Substitutions in a minibinder against ribosomal protein bL9

The target is the bacterial large ribosomal subunit protein bL9.

Target sequence: MDRKVILLADVKGVGHKNDVVSVSVGYAANYLLPQRLAIEATSERVAALSKHKTAVSQEKDVALARAQDLAAKLTGQSVTVRAKATPQGRLYGAITPDEIAAAIGSQLGVAVEKRTVSTDEPIKALGVYAIALKLNPQVTALVSVTVAEIV

Starting binder sequence: DDERIRRQLRRLLRVLREHGDEFSEEVREFVRELDRLVAEAERGRDGSFVERLQRILREAGERYKGNPIVQFIVRIILRIARQ

The predicted pose of the binder on its target:
């Protein structure tokens, strides 16, 4: 005789958190339920779980689509950041993510958060740079940043 | 000059490799071609690096002319070379 339960945690060989699984009555009664690794899969709980999963999936799809639209607007675009430099073209300080985000906002009309700006290698000289904007864990935009002297 | 261009190209390639999973196979193939160029130049200290780079960029302009990402990368490299 099997019993349906909703897992509250990942259980090896059984399933993942929030899965509805059929297990033996004994396994549920003597292990999963007492250890709070699962709860009874009543009709009401399964329906609520399904509604929640659908809502979460829809939110992720909307966020992904928005990030993809934003990336399409940004990728291939160029912005200029002006900074003081030595005669040799070295900057007195690295270009900050804030400066790059501000340039994108003012010059491209696209608001991006500074935390999306990848600066693994600091920009410390005049020149042209490719900058990655991590808009979403799955979506990156590439912009060109020209660092030019203030004159 | 050749060393500056190689250094900046290496920086660009690191960014492109880091995000490689998000690119089409055409983009990844172009990046691999550039990686090979830089690697060969580093080992050979060949004075023809810029000429070979220009040839690769010209060929990419034709081979990948329908690929906006490759064309964007080409434009960045050309600007780096003119600094």
């Amino acid at each position: 005789m099997d019993r349906k339960v909703i897992l509250l945690a990942d259980v090896k060989g059984v399933g993942h958190k929030n899965d509805v699984v059929s297990v033996s009555v004994g396994y549920a009664a003597n292990y999963l339920l007492p250890q709070r690794l699962a709860i009874e899969a009543t009709s009401e709980r399964v329906a609520a779980l399904s509604k929640h999963k659908t809502a979460v999936s829809q939110e992720k799809d909307v966020a992904l689509a928005r990030a993809q639209d934003l990336a399409a607007k940004l990728t291939g675009q160029s912005v200029t950041v002006r900074a003081k430099a030595t005669p040799q073209g070295r900057l007195y300080g690295a270009i900050t993510p804030d400066e790059i985000a501000a340039a994108i906002g003012s010059q491209l009309g696209v608001a991006v958060e500074k935390r999306t700006v990848s600066t693994d290698e600091p920009i410390k000289a005049l020149g042209v740079y490719a900058i990655a904007l991590k808009l979403n864990p799955q979506v990156t935009a590439l912009v060109s940043v020209t660092v030019a002297e203030i004159v | 000059d050749d060393e500056r261009i190689r250094r900046q190209l290496r920086r660009l390639l690191r960014v492109l490799r880091e995000h490689g999973d998000e690119f089409s196979e055409e983009v990844r193939e172009f990046v691999r071609e550039l990686d090979r160029l830089v690697a060969e130049a580093e080992r050979g200290r060949d004075g023809s690096f810029v000429e070979r780079l220009q040839r690769i960029l010209r060929e990419a302009g034709e081979r990948y002319k329908g690929n906006p990402i490759v064309q964007f990368i080409v434009r960045i490299i050309l600007r780096i070379a003119r600094q």

All structures and binding outcomes below are computed predictions, not measurements.

1. The first candidate carries F72S and I76Q in helix 4. Its complex with the target is predicted to be far weaker than that of the starting design, which remains the incumbent. Binder Phe72 lies against target Gly76, Leu142, Val143 and Ser144, and binder Ile76 against target Ala130 and Ser144. The variant cannot be placed reliably, probably because polar side chains cover this largely nonpolar patch poorly.

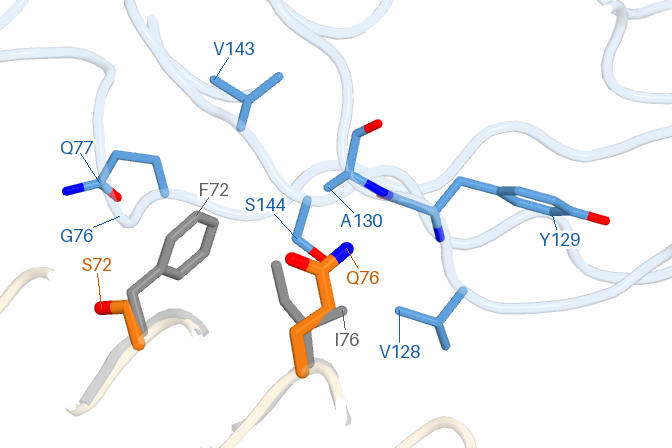
F72S and I76Q are laid onto the earlier pose, with old side chains gray, new ones orange and target residues, including Ala130, Val143 and Ser144, blue. Each close-up shows one of several predicted models, with close polar atoms joined by dashes; only those that persist from model to model count as bonds in the text.

2. H19E in helix 1 produces looser predicted binding than the incumbent. Like histidine, glutamate touches target Ala132 and hydrogen-bonds to target Thr140, and it adds a salt bridge to target Lys134. The contacts do not explain the loss, though partly burying a charge may cost more than the bridge returns.

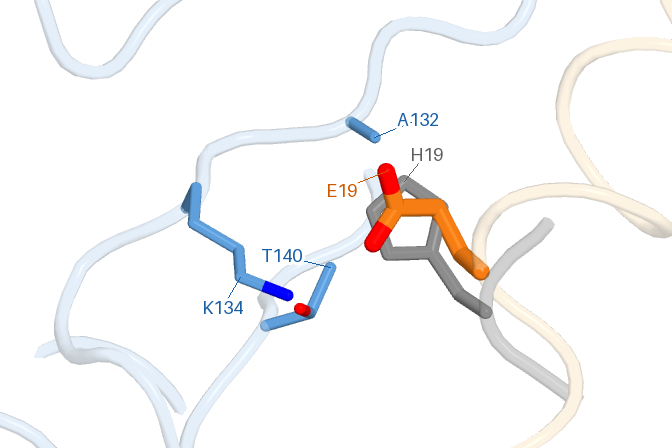
H19E is shown with target Ala132, Lys134 and Thr140.

3. The F23N variant, modelled with the target, seems to bind about as well as the incumbent, which is retained. Binder Phe23, in a loop, rests against target Leu142, whereas asparagine makes no lasting contact. This hydrophobic contact therefore appears dispensable.

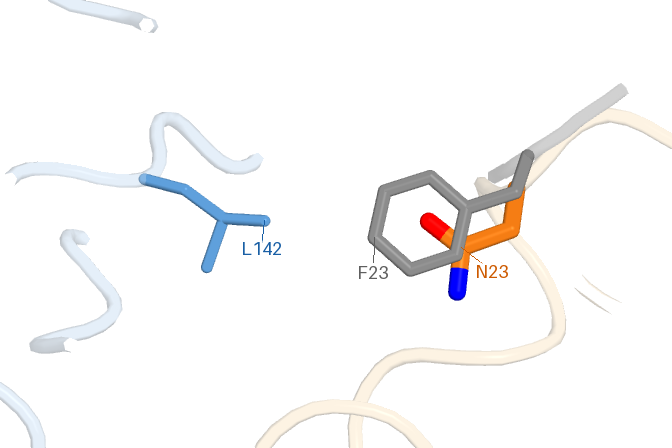
F23N is shown with target Leu142.

4. With R11K in helix 1, the complex is predicted to be less tight than the incumbent's. Binder Arg11 forms a salt bridge with target Glu121, hydrogen-bonds to its backbone and leans on target Tyr129. Lysine keeps only the tyrosine contact, suggesting that positive charge alone cannot replace the broad, hydrogen-bonding guanidinium group.

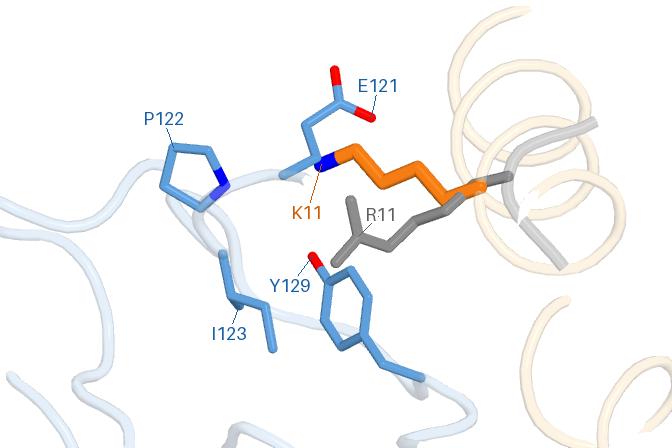
R11K is shown with target Glu121, Pro122, Ile123 and Tyr129.

5. V15G in helix 1 gives much looser predicted binding than the incumbent. Binder Val15 only grazes target Ala130, Ala132 and Leu142, yet no dependable binding arrangement emerges without it. Glycine may destabilize the helix, leave a cavity, or both.

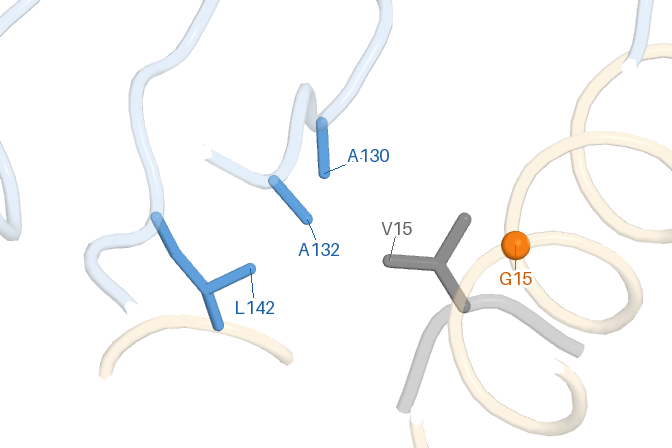
V15G is shown with target Ala130, Ala132 and Leu142.

6. Modelled with the target, the variant combining Q8L and R11H in helix 1 seems a far weaker binder than the incumbent. Binder Gln8 ordinarily brushes target Val128 and Tyr129, but the variant's placement is too uncertain to assign contacts. Losing the arginine's hold on target Glu121 plausibly contributes, although the two effects cannot be separated here.

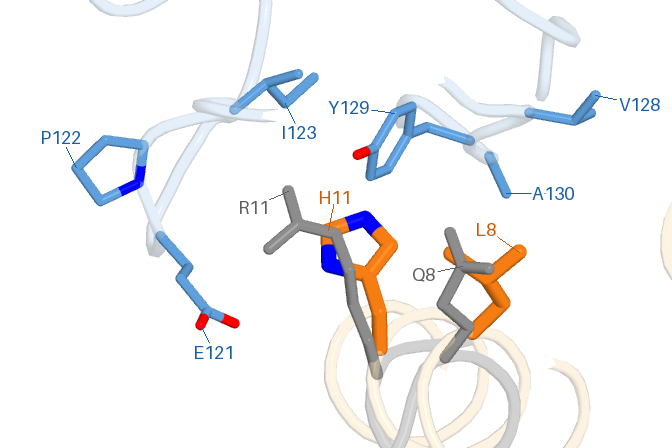
Q8L and R11H are shown with target residues including Glu121, Val128 and Tyr129.

7. The complex with the E18R variant is predicted to be tighter than the incumbent's. In helix 1, binder Glu18 sits near the like charge of target Asp120. Arginine instead forms salt bridges with target Asp120 and Glu121, apparently turning repulsion into attraction, although binder His19 loses its hydrogen bond to target Thr140. This candidate becomes the incumbent.

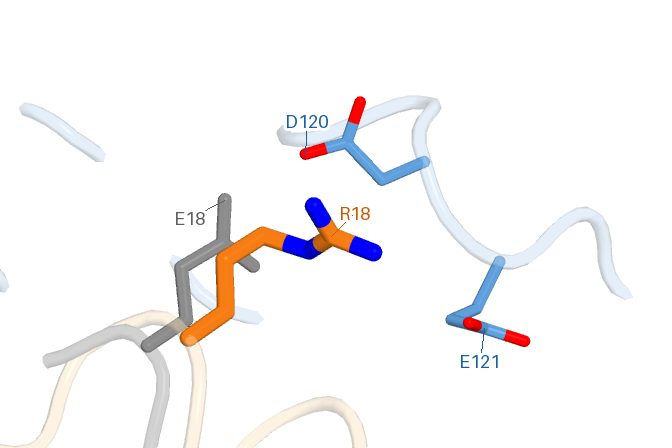
E18R is shown with target Asp120 and Glu121.

8. V15S and H19Y together in helix 1 produce looser predicted binding than the new incumbent. Serine gives up the valine's contact with target Glu121 and scarcely reaches target Ala130. Tyrosine hydrogen-bonds to target Ser118 and meets target Ala132 and Lys134, but lacks the histidine's contact with target Thr140. Either substitution could be responsible.

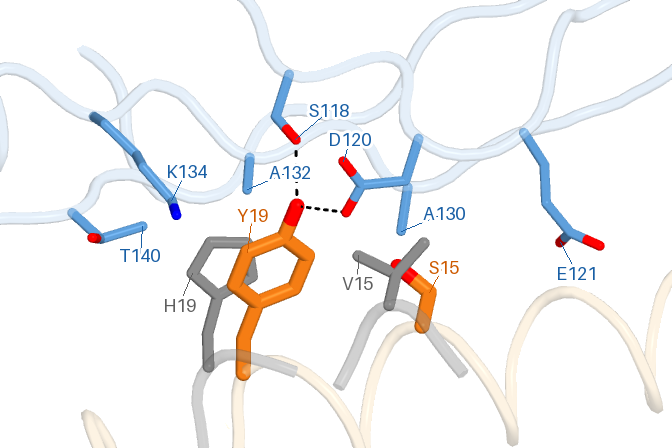
V15S and H19Y are shown with target residues including Ser118, Glu121, Ala130 and Thr140.

9. The Q8L variant, modelled in the complex, is seemingly a weaker binder than the incumbent. Binder Gln8 skims target Leu126, Gly127 and Tyr129, while leucine settles against that tyrosine. The closer contact brings no benefit, and the cause of the loss is unclear.

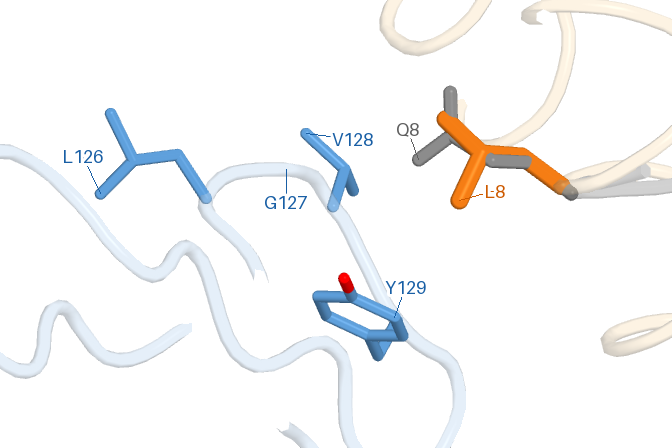
Q8L is shown with target Leu126, Gly127, Val128 and Tyr129.

10. With F72M in helix 4, the complex is predicted to be less tight than the incumbent's. Methionine keeps the contacts with target Gly76 and Leu142 and reaches target Thr75, but leaves target Val143 and Ser144. A flexible chain probably covers this strand less well than a flat ring.

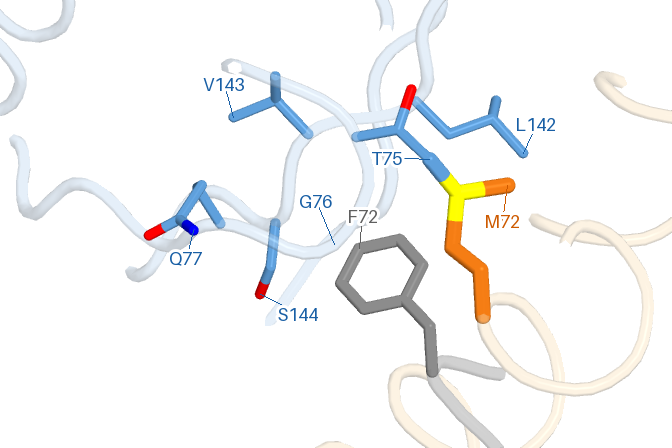
F72M is shown with target residues including Thr75, Gly76, Leu142 and Ser144.

11. R11W and Q83I together give predicted binding roughly equivalent to the incumbent's, and neither is kept. Tryptophan spreads over target Glu121, Pro122, Ile123 and Tyr129, exchanging the arginine's backbone hydrogen bond at target Glu121 for one at target Ala130. At the binder's C terminus, isoleucine loses the glutamine's contact with target Gly127. Another large, flat hydrogen-bond donor may thus serve at position 11, though Q83I could mask its effect.

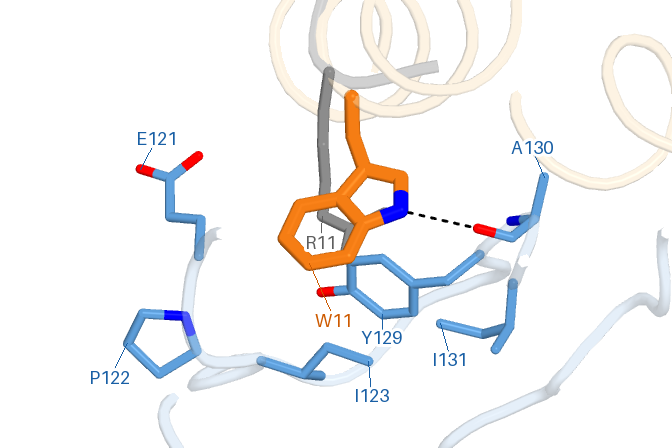
R11W is shown with target residues including Glu121, Pro122, Tyr129 and Ala130.

12. The variant with R14E in helix 1 and R79E in helix 4 appears, as modelled, a weaker binder than the incumbent. Binder Glu14 loses the arginine's salt bridge to target Glu121. Binder Glu79 still touches target Val128 but loses hydrogen bonds to target Ser144 and Thr146. Either loss may matter, as may added negative charge near the target's acidic loop.

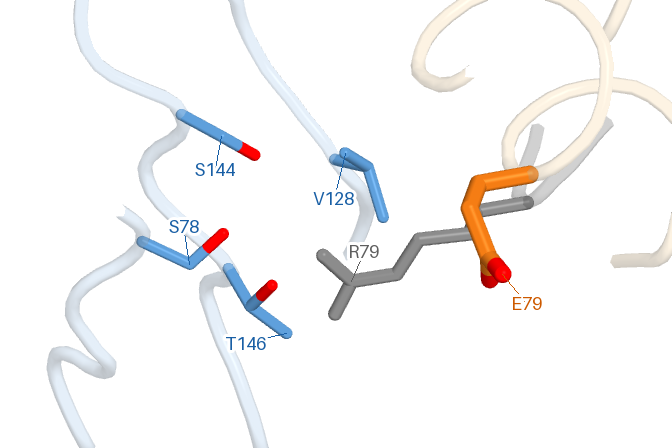
R79E is shown with target Ser78, Val128, Ser144 and Thr146.

13. The complex with the I77S variant is predicted to be tighter than the incumbent's. Neither side chain at this helix 4 position makes a persistent target contact. Elsewhere, binder Ile69 now meets target Leu142 and binder Phe72 meets target Ala130, so the effect may come indirectly from how the helix sits. I77S joins E18R in the incumbent.

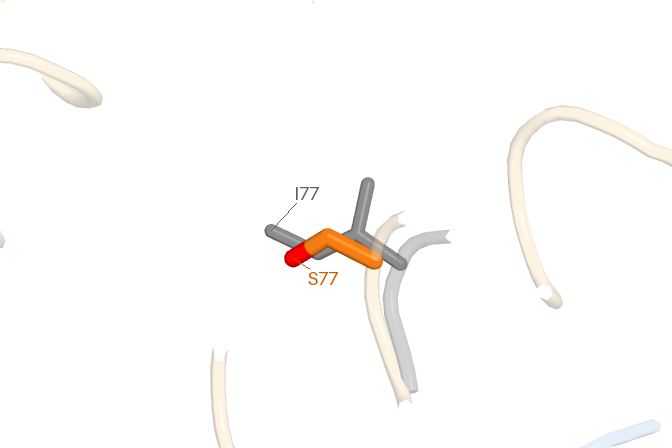
I77S is shown with no target residue close enough to draw.

14. P68Q in helix 4 produces about the same predicted binding as the incumbent and is not adopted. Proline has no stable target contact, whereas glutamine hydrogen-bonds to the backbone of target Ala72 and Thr75. These bonds may merely replace bonds to water.

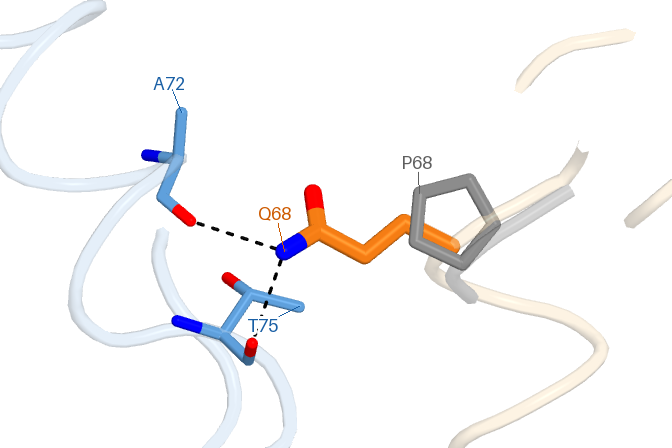
P68Q is shown with target Ala72 and Thr75.

15. Modelled with the target, the variant carrying L12A and Q83L is seemingly a stronger binder than the incumbent. In helix 1, alanine grazes target Ala130 as leucine does, while the new terminal leucine loses the glutamine's faint contacts with target Gly127 and Val128. Binder Arg11 gains a hydrogen bond to the backbone of target Pro122, and binder Leu16 reaches target Leu142. Helix 1 may seat better, but neither substitution can be credited alone. Both are carried forward.

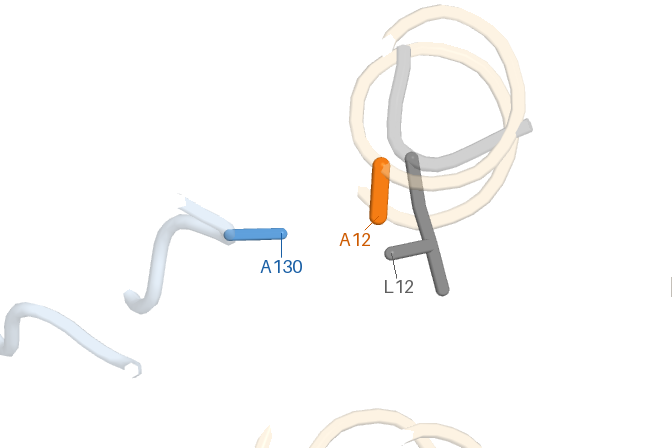
L12A is shown with target Ala130.

16. With E22Q in helix 1, the complex is predicted to be about as tight as that of the incumbent, which stays. Glutamine loses the salt bridge to target Lys134, keeps the hydrogen bond to target Thr140 and adds bonds to the backbone of target Pro137 and Thr140. The exchange appears roughly even.

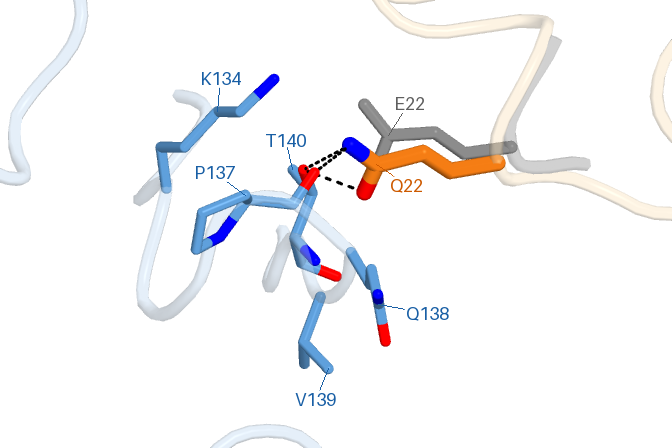
E22Q is shown with target residues including Lys134, Pro137 and Thr140.

17. F72M, now made in the current incumbent, produces far looser predicted binding. Methionine retains contacts with target Leu142, Val143 and Ser144 but trades target Ala130 for Gly76. Binder Arg11, Ile69 and Ile76 also lose contacts with target Pro122, Leu142 and Tyr129, respectively. The loss is larger than in candidate 10, perhaps because the ring now supports the seating of both helices.

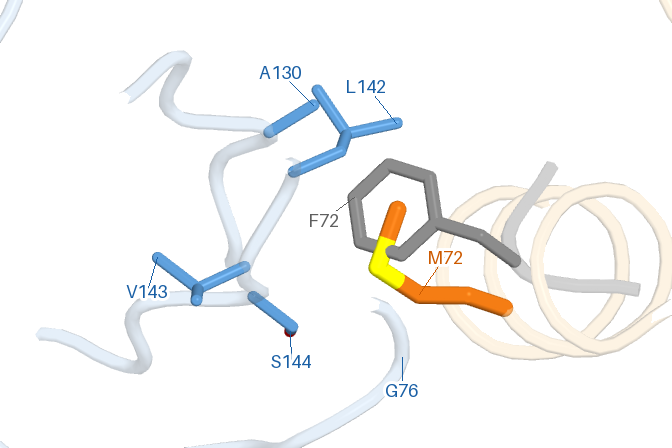
F72M is shown with target Gly76, Ala130, Leu142, Val143 and Ser144.

The best design overall is candidate 15, which carries L12A, E18R, I77S and Q83L. Its interface is modelled with confidence, and it is predicted to bind far more tightly than the starting design.

Final binder sequence: DDERIRRQLRRALRVLRRHGDEFSEEVREFVRELDRLVAEAERGRDGSFVERLQRILREAGERYKGNPIVQFIVRISLRIARL

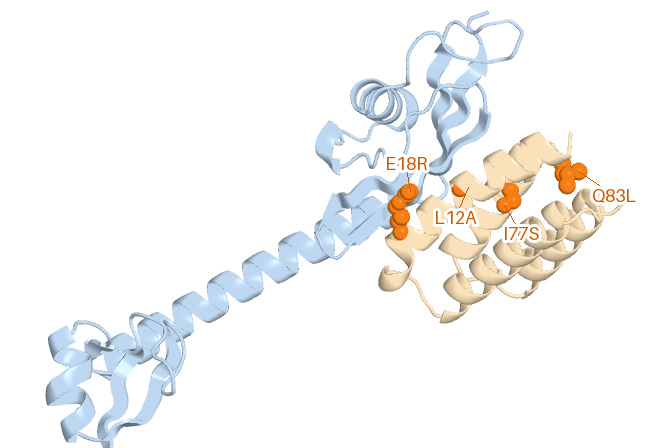
The final complex is shown with the target pale blue, the binder pale orange and side chains that differ from the start as orange spheres.

The predictions favor a binder that covers the target's strands with nonpolar side chains and meets its acidic loop with arginines. On helix 4, aromatic Phe72 and aliphatic Ile76 cover the patch around target Ala130, Leu142 and Ser144, helped by binder Ile69 and by Leu16 of helix 1. Binder Arg79 supplies hydrogen bonds to target Ser78, Ser144 and Thr146. On helix 1, Arg11, Arg14 and Arg18 face target Asp120 and Glu121, while valine at binder position 15 and histidine at 19 are preferred among the residues tried. Serine is favored at binder position 77, as is Ala12 paired with Leu83, apparently for indirect reasons. Binder positions 22, 23 and 68 tolerate the neutral polar replacements tested.

In the binder, the predictions disfavor glutamate at 18 or 19, or at 14 and 79 together. They also disfavor leucine at 8, lysine at 11, glycine at 15, methionine at 72, and polar residues at 72 and 76 together.